# Designing a nanobody against an Agrococcus DUF2470 domain-containing protein

Target sequence: MTFRYTDDVIEAVVHHMNGDHGDDQLAIVREHARPDAASATLVTLGADGLGFDVEVPEGPELVTERVTVAWPMPIAERADIRRAVVALMPRENTD

Starting nanobody, numbered sequentially along the chain: AVQLQASGGGFVQPGGSLRLSCAASGFTSGYDFMGWFRQAPGKEREFVSAITGFDGDLYYADSVKGRFTISRDNSKNTVYLQMNSLRAEDTATYYCAATKRLRVYGQRPSDYDYWGQGTQVTVSS

All structures here are computed, and every binding outcome is a prediction drawn from a modeled interface, not a measurement.

## 1. Gly30Gln

This swap in the binder's CDR1 loop leaves the prediction essentially unchanged. Neither version can be placed reliably on the target, so there are no contacts to compare, and the starting design remains the parent sequence.

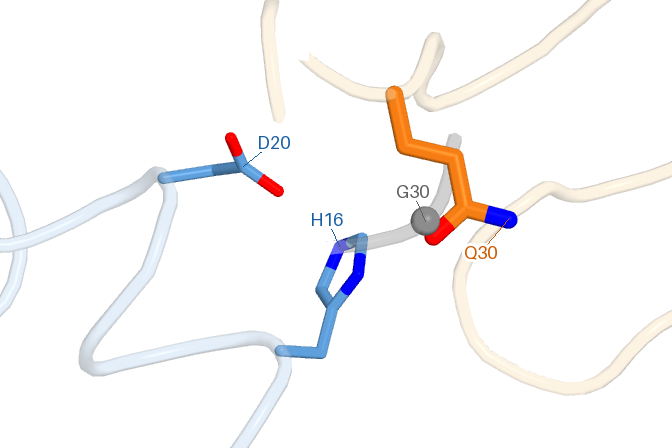
Gly30Gln with target His16 and Asp20, showing the old residue in gray, the new one in orange and the target's residues in blue. These views use one predicted model apiece and draw its polar contacts as dashes; the discussion ignores those that don't recur across predictions.

## 2. Tyr105Asp

In CDR3, Tyr105Asp far outperforms the start in silico and becomes the parent sequence. The nanobody now docks in a credible position, yet its Asp105 makes no lasting contact with the target. The benefit may be indirect, perhaps because losing a bulky ring lets the loop settle differently.

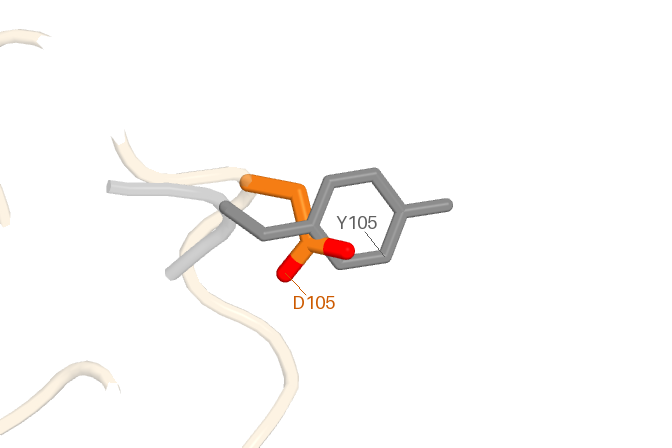
Tyr105Asp, with no target residue near enough to draw.

## 3. Asp32Asn

The CDR1 variant Asp32Asn is predicted to bind far more weakly. Binder Asp32 hydrogen-bonds to target His16 and His21, whereas with asparagine no reliable complex emerges. The side chains are similar in size, which suggests that these histidines favor a charged carboxylate over a neutral amide.

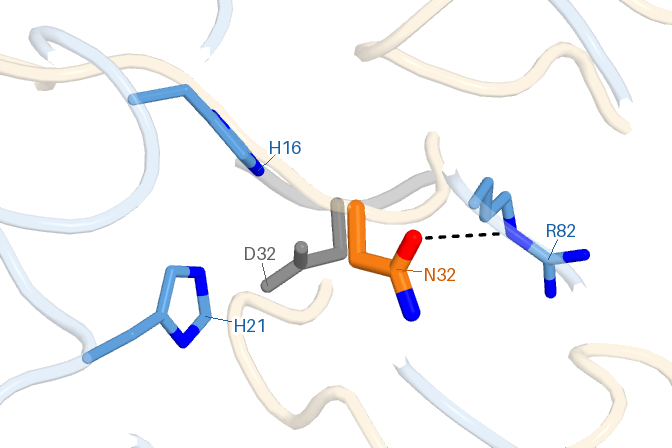
Asp32Asn with target His16, His21 and Arg82.

## 4. Tyr59Gly

Tyr59Gly, in CDR2, comes out behind in the prediction. Tyrosine hydrogen-bonds to target Arg82, while glycine has no stable partner. Binder Arg103 also slips off target Val86, and new CDR1 backbone hydrogen bonds do not compensate. The lost bond, the lost bulk or glycine's flexibility could be responsible.

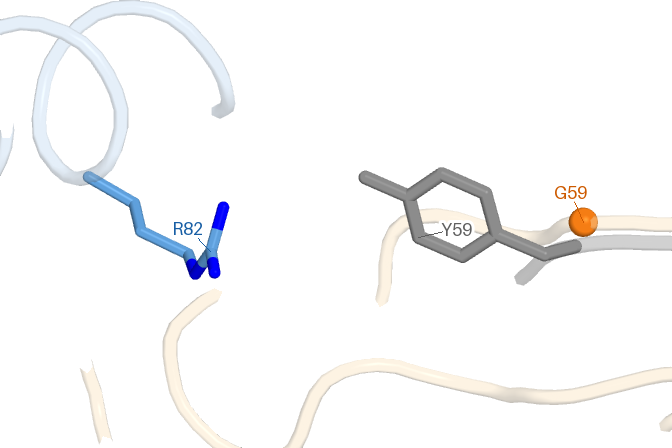
Tyr59Gly with target Arg82.

## 5. Thr52Ile

This CDR2 swap is predicted to destabilize the complex. Threonine only grazes target Arg82; isoleucine rests against it, and binder Asp55 and Asp57 gain salt bridges to it. However, binder Arg103 loses contacts with target Val86 and Met89, so a closer fit at CDR2 may come at CDR3's expense.

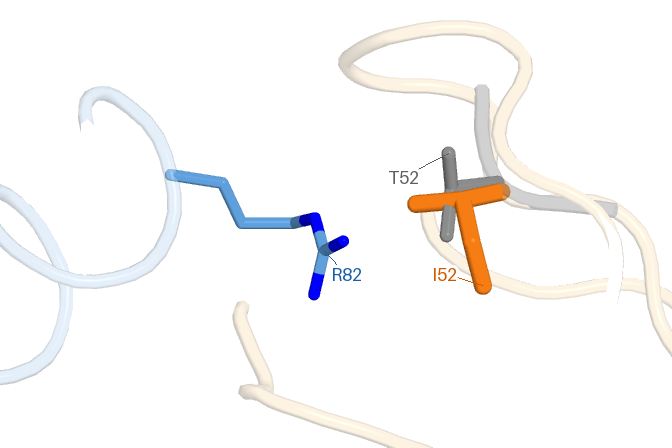
Thr52Ile with target Arg82.

## 6. Asp55Phe

Asp55Phe, also in CDR2, underperforms in silico. Aspartate lies against target Arg78, and the larger ring additionally reaches Val9, Val13 and Ile81. Meanwhile, binder Phe54 loses its backbone hydrogen bond to Arg78 and its packing with Arg78 and Ile81. The new ring appears to compete with its neighbor.

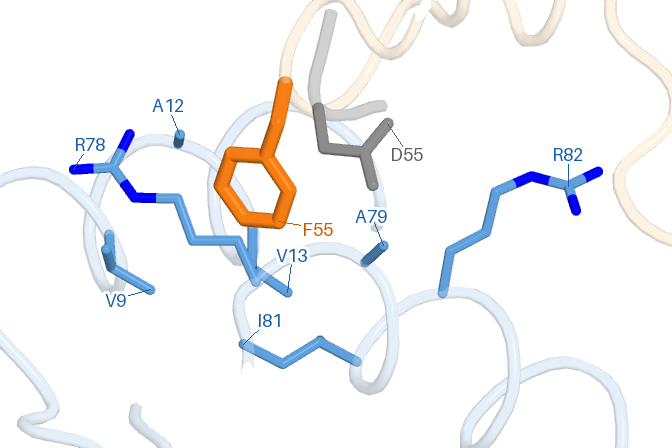
Asp55Phe with target residues including Val9, Val13, Arg78 and Ile81.

## 7. Phe33Leu

The CDR1 swap Phe33Leu is predicted to be very harmful. Binder Phe33 merely brushes target Arg82, yet with leucine the nanobody has no dependable placement. So light a contact does not explain the loss; the ring may instead support the binding loops.

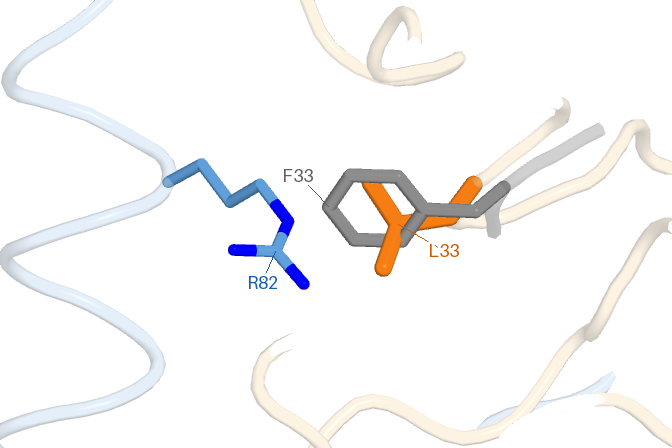
Phe33Leu with target Arg82.

## 8. Arg103Tyr

With Arg103Tyr in CDR3, the variant falls far behind in the prediction. Arginine hydrogen-bonds to the target backbone at Val86, Met89 and Pro90 and lies against Val86, Met89 and Glu92. Tyrosine keeps the Met89 packing but otherwise engages target Arg91, and binder Tyr59 loses its bond to target Arg82. Either the missing bonds or the rigid ring could be at fault.

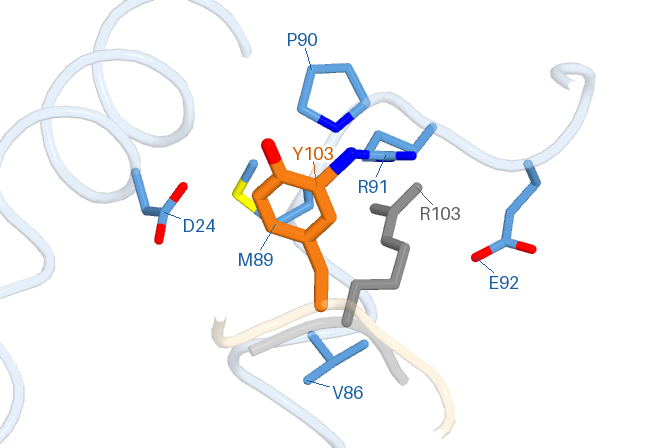
Arg103Tyr with target residues including Val86, Met89, Pro90, Arg91 and Glu92.

## 9. Arg103Asn

At the same position, Arg103Asn is predicted to be harmless, though the parent sequence keeps arginine. Asparagine retains only the packing with target Met89, and the binder's Tyr59 bond again disappears, while the backbones of binder Leu102 and Val104 gain hydrogen bonds to target Arg82. Arginine's bonds thus seem replaceable, pointing to shape as tyrosine's likelier problem.

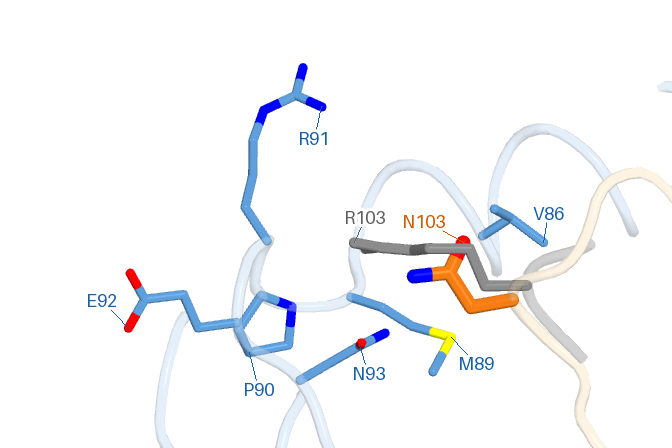
Arg103Asn with target residues including Val86, Met89, Pro90 and Glu92.

## 10. Asp57Gln

Asp57Gln, in CDR2, draws level in silico and is not kept. Aspartate skims target Ala79 and Arg83, and glutamine only Ala79, so this charge appears dispensable. Elsewhere, target Arg82 trades its hydrogen bond with binder Tyr59 for one with the Leu102 backbone.

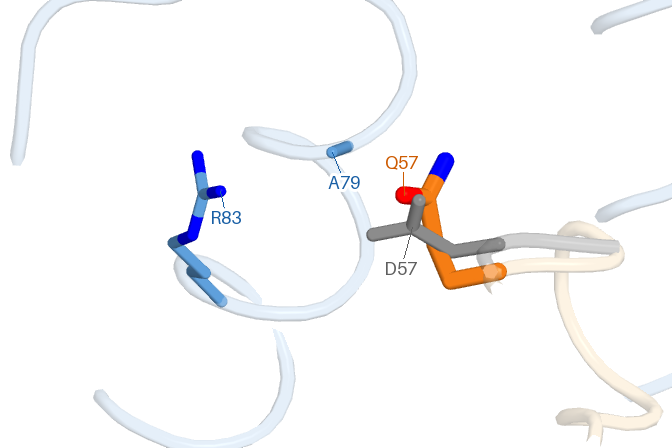
Asp57Gln with target Ala79 and Arg83.

## 11. Gly53Thr

Weaker binding is predicted for the CDR2 swap Gly53Thr. Both residues make only glancing contact with target His16, but binder Phe54, Tyr59 and Arg103 lose contacts with target Arg78, Arg82 and Val86, respectively. Despite gains elsewhere in CDR3, a branched side chain may distort a loop shape that glycine permits.

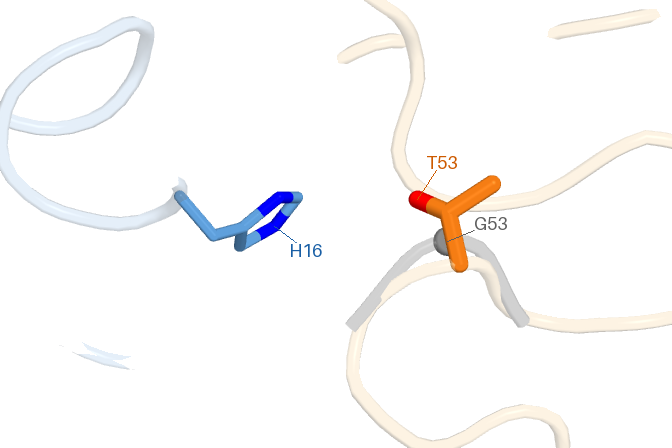
Gly53Thr with target His16.

## 12. Leu102Phe

Leu102Phe, in CDR3, is predicted to destabilize the complex severely. Leucine nestles against target Met17 and Met89, while phenylalanine yields no convincing docked structure. Both are hydrophobic, so the broader, flatter ring probably does not fit the space.

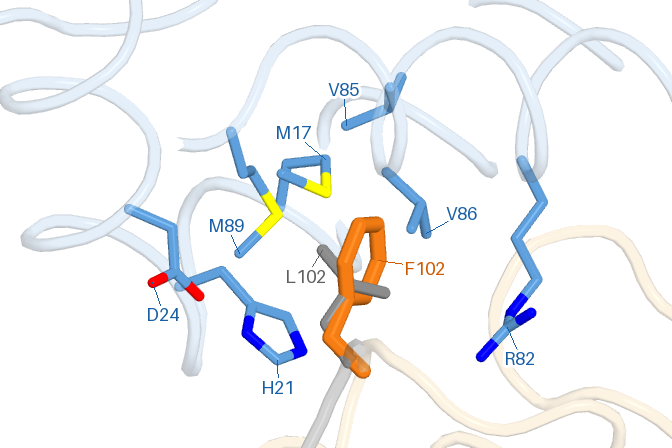
Leu102Phe with target residues including Met17, His21, Val85 and Met89.

## 13. Asp55Gln

Back in CDR2, Asp55Gln comes out behind in the prediction. Glutamine extends beyond aspartate's contact with target Arg78 to Val13 and Ile81. Its backbone also hydrogen-bonds to Arg78, while binder Phe54 loses its own bond and packing there. As with phenylalanine, a larger residue seems to displace Phe54.

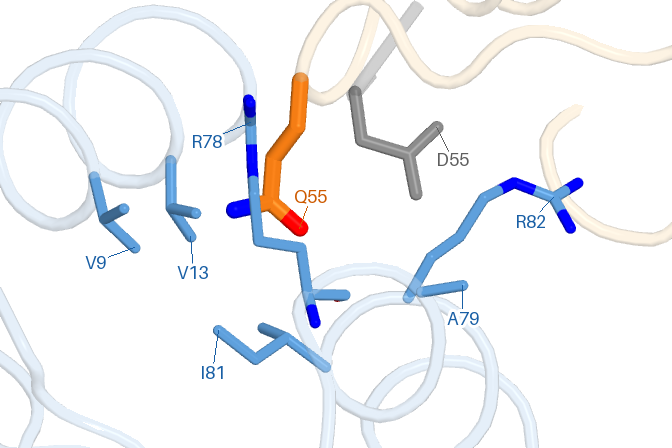
Asp55Gln with target residues including Val13, Arg78 and Ile81.

## 14. Tyr59Leu

The CDR2 variant Tyr59Leu roughly matches the parent sequence in silico and is not adopted. Leucine gives up the hydrogen bond to target Arg82 and forms no persistent contact. Glycine also loses that bond but fares worse, so a substantial side chain probably matters more here than the bond does.

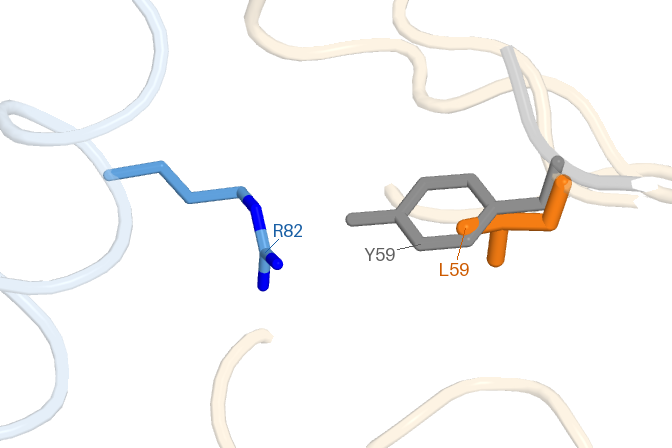
Tyr59Leu with target Arg82.

## 15. Gly106Val

Gly106Val, in CDR3, is predicted to be helpful and joins Tyr105Asp in the parent sequence. Neither glycine nor valine consistently touches the target, but binder Leu102 now also presses against target His21 and Asp24. Valine restricts backbone motion and may hold the loop in a shape that seats Leu102 better.

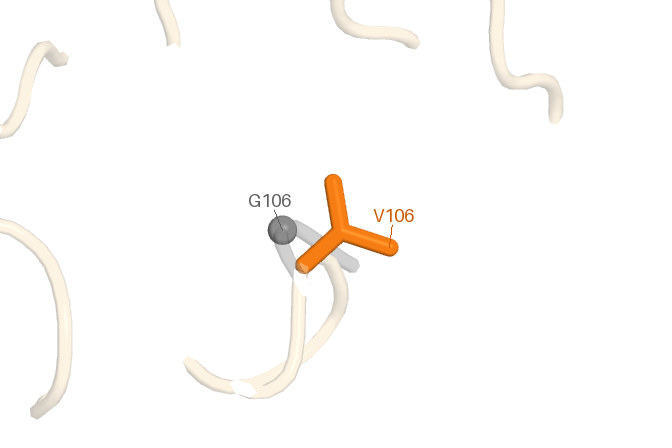
Gly106Val, with no target residue close enough to show.

## 16. Val104Glu

Against the new parent sequence, the CDR3 swap Val104Glu underperforms in silico. Valine has no regular target partner, while glutamate lightly touches target Arg82 and Val86 without forming a salt bridge. Binder Arg103 gains a backbone hydrogen bond to Arg82 but loses its hold on Val86 and its bond to target Met89, suggesting an unfavorable shift of the loop.

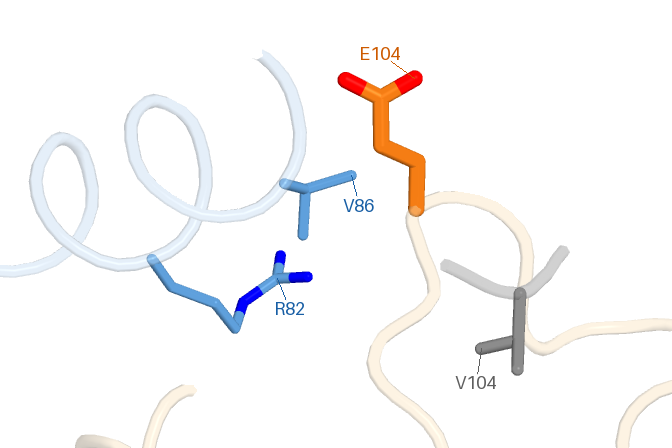
Val104Glu with target Arg82 and Val86, the old binder superimposed on the new one's docked position.

## The resulting design

The best design, Tyr105Asp/Gly106Val, far outperforms the start in silico, with moderate confidence in its modeled interface.

Final sequence: AVQLQASGGGFVQPGGSLRLSCAASGFTSGYDFMGWFRQAPGKEREFVSAITGFDGDLYYADSVKGRFTISRDNSKNTVYLQMNSLRAEDTATYYCAATKRLRVDVQRPSDYDYWGQGTQVTVSS

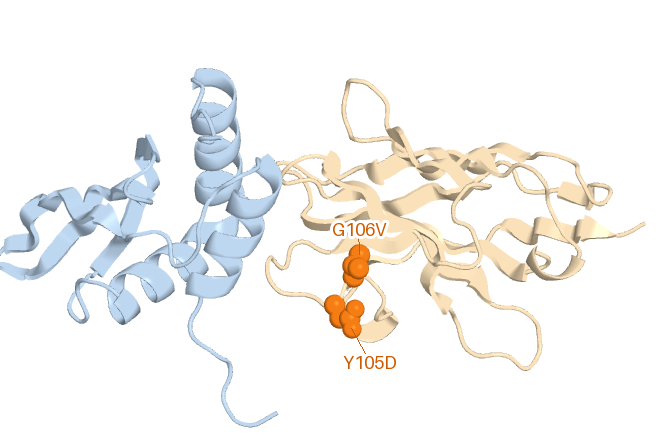
The whole final complex, with the target pale blue, the binder pale orange and the Tyr105Asp/Gly106Val side chains as orange spheres.

## What this target wants from a binder

The predictions favor a carboxylate at binder position 32 for target His16 and His21, and leucine at 102 against target Met17 and Met89. Binder Phe54, never itself swapped, lays its ring against target Val13, His16, Met17, Arg78, Ile81 and Arg82. At binder position 103, arginine or asparagine serves beside target Met89.

Around these contacts, the models prefer the binder's aromatic Phe33, compact Thr52, Gly53 and Asp55, and a sizable side chain at 59. They also favor Val104, Asp105 and Val106, which probably act by shaping CDR3.

The predictions argue against aromatic rings at binder positions 102 and 103, a neutral amide at 32, glycine at 59, glutamate at 104, and larger residues flanking Phe54, where added bulk tends to cost existing contacts.